User: The target is an Fe-S oxidoreductase from the TACK group: MVRGFKYPVDVRFKCVRCALCCRDTASKVRRILLLPEEVGRLSRITGLKPEEFAEPVDGPYPYTHELKKVDGGCIFLRGNECTIYPFRPLVCRFYPFTLRVRGDEYVFEYTDECPGIGRGQVLGRRFYEELFKMFQKWKRLREGW
The starting binder is an antibody Fv: VH: QVQLQESGPGLVKPSETLSLTCTVSGFSVSEGILHWVRQAPGKGLEWLGVILGDGDTRYNTPFTSRLTISVDTSKNQFSLKLSSVTAADTAVYYCARLGAGFFTHWGQGTLVTVSS VL: EIVLTQSPDFQSVTPKEKVTITCRASQSVRSSLHWYQQKPDQSPKLLIKHASTLQSGIPSRFSGSGSGTDFTLTINSLEAEDAATYYCQQSSDYPITFGQGTKLEIK

A model of the two together, with the target as the first chain:
């Protein structure tokens, strides 16, 4: 049985390319977690071996790696721009949103840390459906082993 | 084995369009971060621009009005067109693949001479 | 635009000597500075990435140091095959820029 999802209504969001999600801050050490499939894809895209851009981690499941940092920012960051933007990891595609389990359903939440919150058009159900499909596709791959 | 290979005419007349193709093997152009860099004879390296697998481009400021970089996924190629060329555009042109800020793979380069 | 200025432009060197090449950035690039070797009629070859990390397959006689605006490439015991032109490159911001190059020749 596939769980449904709830999402916050009337939230506006548009990425303003500030790179806050890609850097350590005074109060937060940034971790960008990678799925095994994402490590392989980024290796193909960049021509790098996994150990050149990622470190192994002990979870949380299902993540196996995290991106390396240079000077407190993501190794793929240049200025305030992500050099791999169309190939961003799932966690980066979700930011500033996260998906939590609440009882029998998933609930989208968001952080006000991102200055893109409050900008752009009001996000409708279709926006959250696309994120949820990405999550479900990944979940089916892991469970189908 | 990853390989990049530039091809195109070695001679282009002033005011015409310089057109080059980079043939990629060992990975898909749709999953790459691909650049053009040039080097005038006896001079240093000059970055021209980048194309991402989704077709997004960024060009170095002096070239924004003359440069087009495009991708052909069916042939696994990406291309450079530089319009209105002058003798100052005579250079060896390299295609290159970006890693994490540095270039991991380079083509062998192709000399393009702009001459009457 | 970040300008990278290398020094010297040219150096004639004796095998076994220690050679130092500098690269100075017009503003901080932090650690986003890379070094390449280019021999005549060849494409550039990556030597050092992120200021000080030696690229796989590059001899240990090559090393890099520095951060911010001042960077150094060192060849501790020059070999004849090290005669080449050396370039620094920054990836801190667009546009990507290179130093003007340093040519090393063997005496």
């Amino acid at each position: 049985m596939v769980r449904g999802f709830k999402y916050p209504v009337d939230v506006r969001f548009k990425c303003v390319r500030c790179a806050l999600c890609c850097r350590d801050t005074a109060s937060k050490v940034r971790r960008i977690l990678l799925l095994p499939e994402e490590v392989g894809r980024l290796s193909r895209i960049t021509g790098l071996k996994p150990e050149e851009f990622a470190e192994p981690v002990d979870g949380p499941y299902p993540y196996t790696h995290e991106l390396k940092k240079v000077d407190g920012g993501c190794i793929f960051l240049r200025g305030n721009e992500c050099t791999i933007y169309p190939f961003r990891p799932l966690v980066c595609r979700f930011y500033p949103f996260t998906l939590r389990v609440r009882g029998d359903e998933y609930v989208f939440e968001y952080t006000d840390e991102c200055p893109g919150i409050g900008r752009g058009q009001v996000l409708g159900r279709r926006f959250y459906e696309e994120l949820f499909k990405m999550f479900q596709k990944w979940k089916r791959l892991r469970e189908g082993w | 084995q990853v390989q990049l290979q530039e091809s195109g005419p070695g001679l282009v007349k002033p005011s015409e369009t310089l057109s080059l193709t980079c043939t990629v093997s060992g990975f898909s152009v749709s999953e790459g971060i691909l650049h053009w860099v040039r080097q005038a004879p006896g001079k240093g390296l000059e970055w021209l621009g980048v194309i991402l697998g989704d077709g997004d481009t960024r060009y170095n400021t002096p070239f924004t009005s003359r440069l087009t970089i495009s991708v052909d996924t069916s042939k696994n190629q990406f291309s450079l067109k530089l319009s209105s060329v002058t003798a100052a555009d005579t250079a060896v042109y390299y295609c290159a693949r970006l890693g994490a800020g540095f270039f991991t793979h380079w083509g062998q380069g192709t000399l393009v001479t702009v001459s009457s | 635009e970040i300008v990278l200025t290398q020094s010297p432009d040219f150096q004639s060197v004796t095998p076994k000597e220690k050679v130092t090449i500098t690269c100075r950035a017009s503003q901080s690039v932090r650690s986003s500075l890379h070094w390449y070797q280019q021999k005549p009629d060849q494409s550039p070859k990556l030597l050092i990435k992120h200021a000080s990390t030696l690229q796989s397959g590059i001899p240990s006689r090559f090393s890099g140091s520095g951060s911010g605006t001042d960077f150094t490439l060192t060849i501790n015991s020059l070999e004849a095959e090290d005669a080449a032109t050396y370039y620094c490159q920054q990836s801190s911001d667009y546009p990507i820029t290179f130093g003007q190059g340093t040519k090393l020749e063997i005496k």
Where does it sit on the target?

Reply: All structures and binding outcomes here are computed predictions, not laboratory measurements. HC and LC denote the binder's heavy and light chains, each numbered sequentially rather than by an antibody scheme.

The HC covers the target's helical residues Arg41, Arg44, Ile45 and Thr46, along with nonpolar loop residues including Leu48, Ile75, Phe76 and Pro86. The LC mostly meets target loop residues Val70, Asp71, Arg78, Gly79 and Glu81.

User: Does HC Ile33Trp + HC Arg97Asp hurt binding?

Reply: Yes, predicted binding suffers badly. In the start, HC Ile33 in CDR-H1 rests against target Ile45 and Ile84, while HC Arg97 in CDR-H3 hydrogen-bonds to the backbone of target Arg44 and lies against Thr46 and Gly47. The variant has no reliable placement. Tryptophan may crowd the site, and aspartate cannot replace arginine as a hydrogen-bond donor, but their effects cannot be separated.

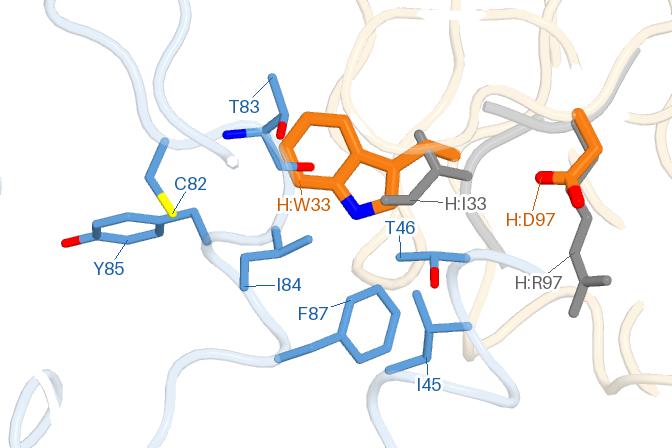
HC Ile33Trp + HC Arg97Asp is overlaid on the earlier pose, with old side chains gray, new ones orange and target residues, including Ile45, Thr46 and Ile84, blue. In every panel, a dashed line is a polar contact in that particular model; some don't hold up in repeat predictions, and the text doesn't count them.

User: Will HC Leu98Thr let the binder engage the target more strongly?

Reply: No, far less strongly, according to the prediction. HC Leu98 in CDR-H3 only grazes target Ile45, Thr46, Arg78 and Thr83, yet with threonine no dependable complex emerges. Such light contacts do not explain the loss, though a short side chain branching next to the backbone might disturb the loop. The start remains the current lead.

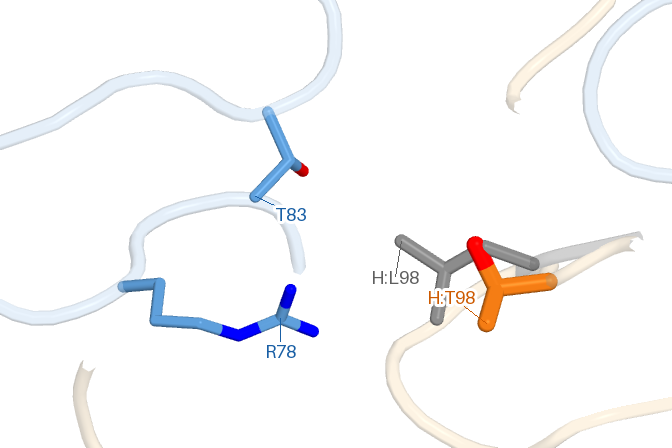
HC Leu98Thr is shown with target Arg78 and Thr83.

User: After LC Arg30Gly, does binding go down?

Reply: No, predicted binding goes up instead. LC Arg30 in CDR-L1 leans on target Asp71 and hydrogen-bonds to its backbone, but also sits near the positive charge of target Arg23. Glycine keeps only a faint contact with that aspartate. Relief from charge repulsion plausibly outweighs the lost hydrogen bond. This variant becomes the current lead.

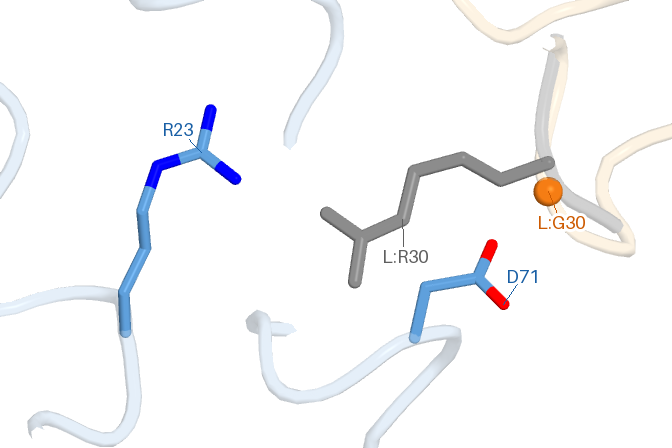
LC Arg30Gly is shown with target Arg23 and Asp71.

User: How does HC Leu98Trp alter the interaction?

Reply: The modelled interaction is greatly diminished. In the current lead, the leucine brushes target Ile45, Thr46 and Arg78, whereas with tryptophan the binder's position is uncertain. The large, rigid ring may not fit this space.

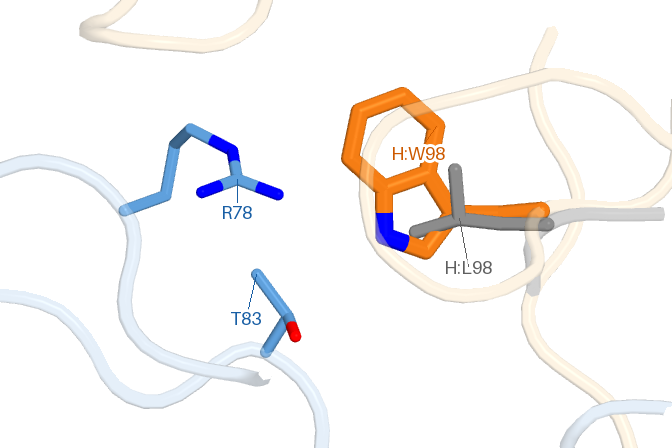
HC Leu98Trp appears beside target Arg78 and Thr83.

User: Is binding worse or better with HC Arg58Lys?

Reply: Neither; it is predicted to be about the same. Both side chains at this CDR-H2 position form a salt bridge with target Glu81, suggesting that either positive group serves. The current lead keeps arginine.

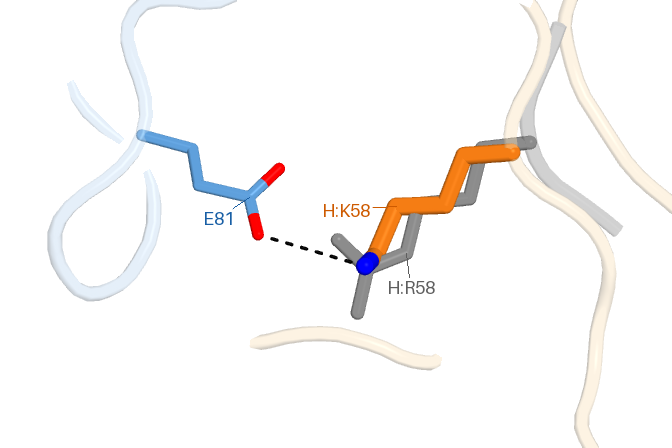
HC Arg58Lys is shown with target Glu81.

User: Does LC Ile96Trp hurt binding?

Reply: Yes, it severely hurts computed binding. LC Ile96 in CDR-L3 sits against target Arg78, and the variant yields no trustworthy arrangement. LC Ser91 and LC Tyr94 also gather around that arginine, so there may be too little room for tryptophan.

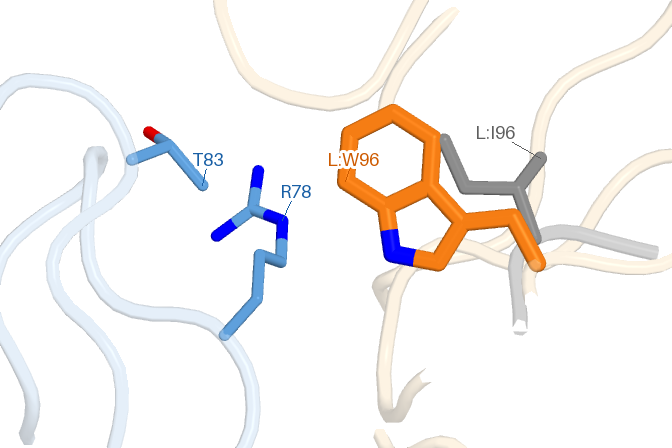
LC Ile96Trp is shown with target Arg78 and Thr83.

User: Will HC Arg97Glu + HC Gly99Gln make the binder engage more strongly?

Reply: No, it is expected to engage far less strongly. In CDR-H3, HC Arg97 hydrogen-bonds to the backbone of target Arg44, and HC Gly99 skims target Thr46, Leu48 and Phe76. The variant cannot be placed with confidence. Losing the donor, reversing the charge or adding bulk at the glycine could each contribute.

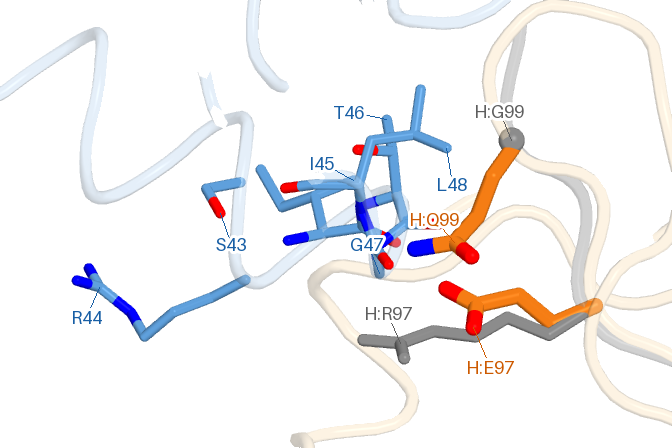
HC Arg97Glu + HC Gly99Gln is overlaid on the earlier pose, near target Arg44, Thr46 and Leu48.

User: Does binding drop after HC Leu52Thr?

Reply: No, it stays roughly level in the prediction. Leucine and threonine at this CDR-H2 position both lie against target Pro86, and the variant adds a contact between HC Leu98 and target Thr83. Threonine apparently offers enough nonpolar surface for the proline ring. The change is not carried forward.

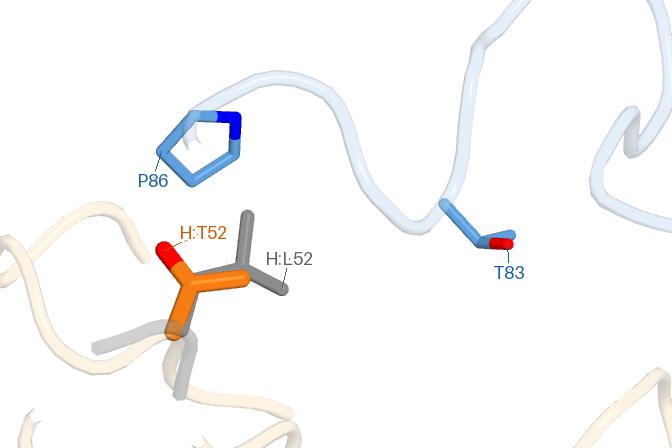
HC Leu52Thr is shown with target Thr83 and Pro86.

User: State how HC Leu52Ile + HC His105Ala alters the interaction.

Reply: The predicted interaction is enhanced. HC Ile52 keeps leucine's contact with target Pro86 and also reaches target Phe87, although HC Asp54 loses its contact with the proline. HC His105 in CDR-H3 only just meets target Gly47, and alanine makes no consistent contact. Isoleucine may fit the nonpolar patch better, or alanine may help indirectly, so neither gets sole credit. Both changes join LC Arg30Gly in the current lead.

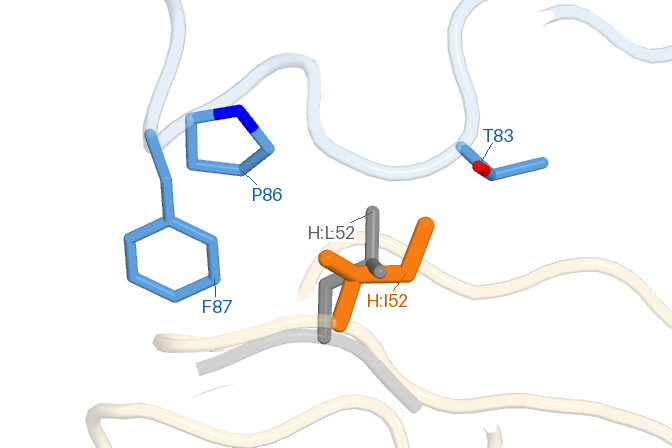
HC Leu52Ile is shown with target Thr83, Pro86 and Phe87.

User: Is binding worse or better with HC Gly99Asn?

Reply: Much worse, as modelled. The glycine lightly touches target Thr46, Leu48 and Phe76, and asparagine leaves the binder without a convincing placement. This single change suggests that the position needs glycine's small size or backbone freedom.

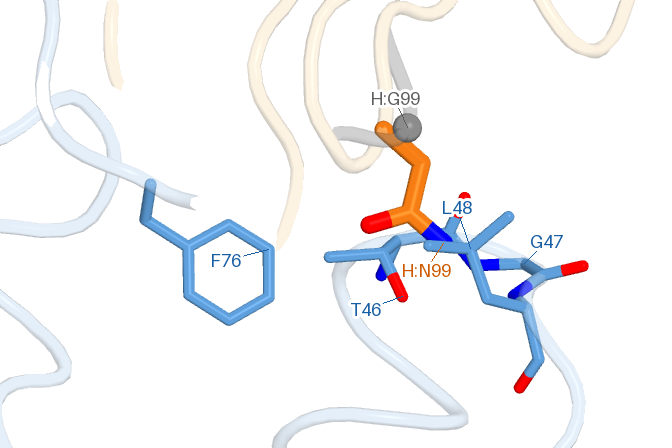
HC Gly99Asn is overlaid on the earlier pose, near target Thr46, Leu48 and Phe76.

User: Does HC Ile52Glu + LC His50Gln hurt binding?

Reply: Yes, the predicted loss is large. HC Ile52 contacts target Pro86 and Phe87, while LC His50 in CDR-L2 rests on target Val70 and Ile75. The variant's contacts are too uncertain to read. A charge and a flexible amide may both suit these nonpolar patches poorly, but either change could dominate.

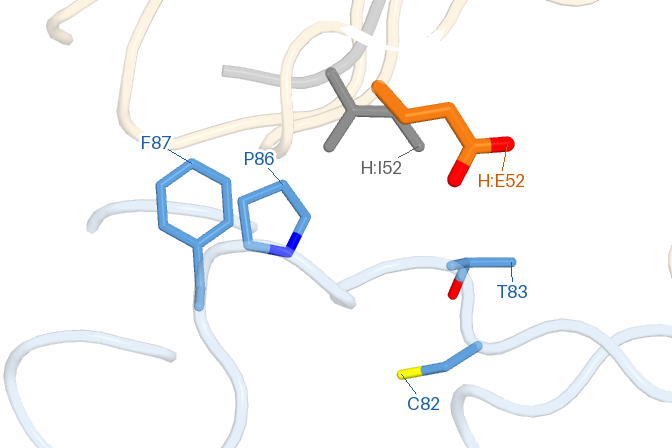
HC Ile52Glu is overlaid on the earlier pose, near target Thr83, Pro86 and Phe87.

User: Will HC Gly53Gln + LC Asp93Gln let the binder engage more strongly?

Reply: No, less strongly in the prediction. HC Gly53 in CDR-H2 grazes target Phe87, while its replacement settles against target Pro86. LC position 93 in CDR-L3 only brushes target Arg78 and Gly79 either way.

Elsewhere, HC Ile33 trades target Ile45 for Phe87, HC Ile52 loses target Phe87, HC Arg97 gains target Thr46, and HC Arg58 comes near the like charge of target Arg17. The shifted packing and repulsion may explain the decline, though neither change is isolated.

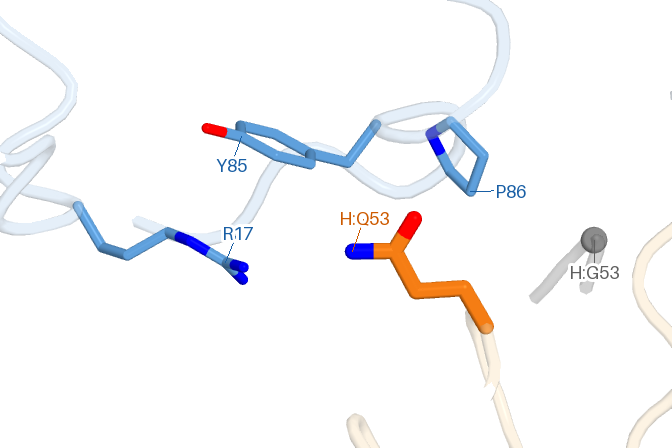
HC Gly53Gln is shown with target Arg17, Tyr85 and Pro86, with the old binder overlaid on the new pose.

User: After HC Gly99Thr, does binding go down?

Reply: Yes, computed binding falls sharply. Glycine's glancing contacts with target Thr46, Leu48 and Phe76 give way to a poorly defined complex. As with asparagine, a side chain here probably crowds the target or strains the loop.

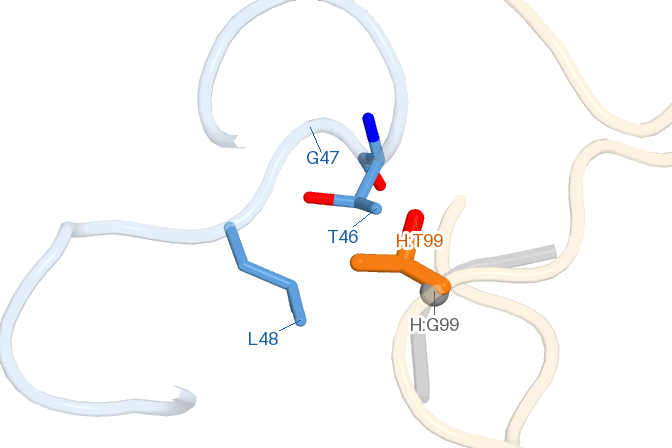
HC Gly99Thr is overlaid on the earlier pose, near target Thr46, Gly47 and Leu48.

User: How does HC Leu98Glu alter the interaction?

Reply: The modelled interaction is enhanced. Where leucine merely skims target Ile45, Thr46 and Arg78, glutamate forms a salt bridge with that arginine. HC Ile33 also gains a contact with target Thr83, while HC Ile52 loses target Phe87. Unlike threonine or tryptophan, glutamate has roughly leucine's size, so it plausibly fits while adding a complementary charge. This variant becomes the current lead.

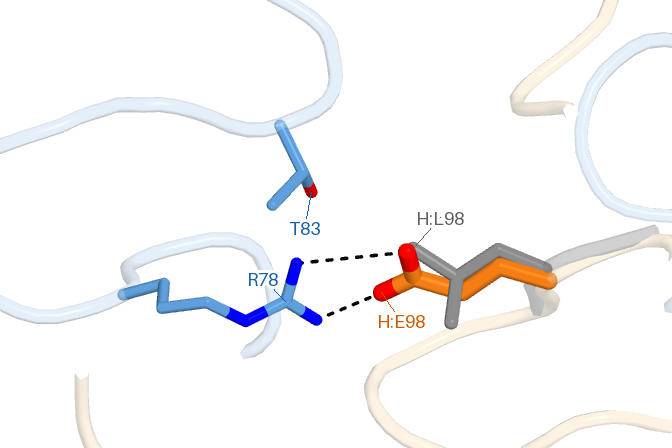
HC Leu98Glu is shown with target Arg78 and Thr83.

User: Which design ranks best overall?

Reply: The one carrying LC Arg30Gly + HC Leu52Ile + HC His105Ala + HC Leu98Glu. Its predicted binding is far better than the start's, and its interface is modelled with confidence.
Its sequence is: VH: QVQLQESGPGLVKPSETLSLTCTVSGFSVSEGILHWVRQAPGKGLEWLGVIIGDGDTRYNTPFTSRLTISVDTSKNQFSLKLSSVTAADTAVYYCAREGAGFFTAWGQGTLVTVSS VL: EIVLTQSPDFQSVTPKEKVTITCRASQSVGSSLHWYQQKPDQSPKLLIKHASTLQSGIPSRFSGSGSGTDFTLTINSLEAEDAATYYCQQSSDYPITFGQGTKLEIK

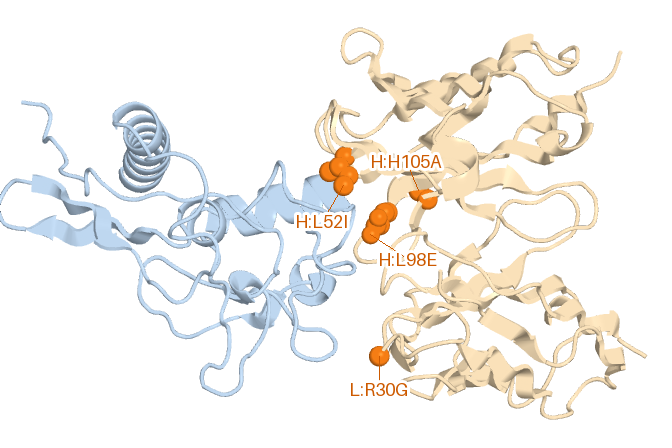
The whole final complex is shown with the target pale blue, the binder pale orange and side chains differing from the start as orange spheres.

User: What does this target want from a binder?

Reply: The predictions favor surrounding target Arg78 with an acidic side chain at HC 98, packing from LC Tyr94 and LC Ile96, and a backbone hydrogen bond from LC Ser91. Target Glu81 takes either arginine or lysine at HC 58. The best design also keeps HC Arg97 bonded to the target backbone, plus two salt bridges that no variant probes: HC Glu31 to target Arg41, and LC Lys49 to target Glu52.

The nonpolar patches are served by moderately sized side chains at HC 33 and HC 52, together with HC Ala100, HC Phe102 and the ring of LC His50. Glycine is favored at HC 99, and over arginine at LC 30, near target Arg23.

The predictions argue against tryptophan at LC 96, threonine or tryptophan at HC 98, and added bulk at HC 99. Tryptophan at HC 33 and acidic residues at HC 52 or HC 97 also look unfavorable, though that evidence comes only from paired changes.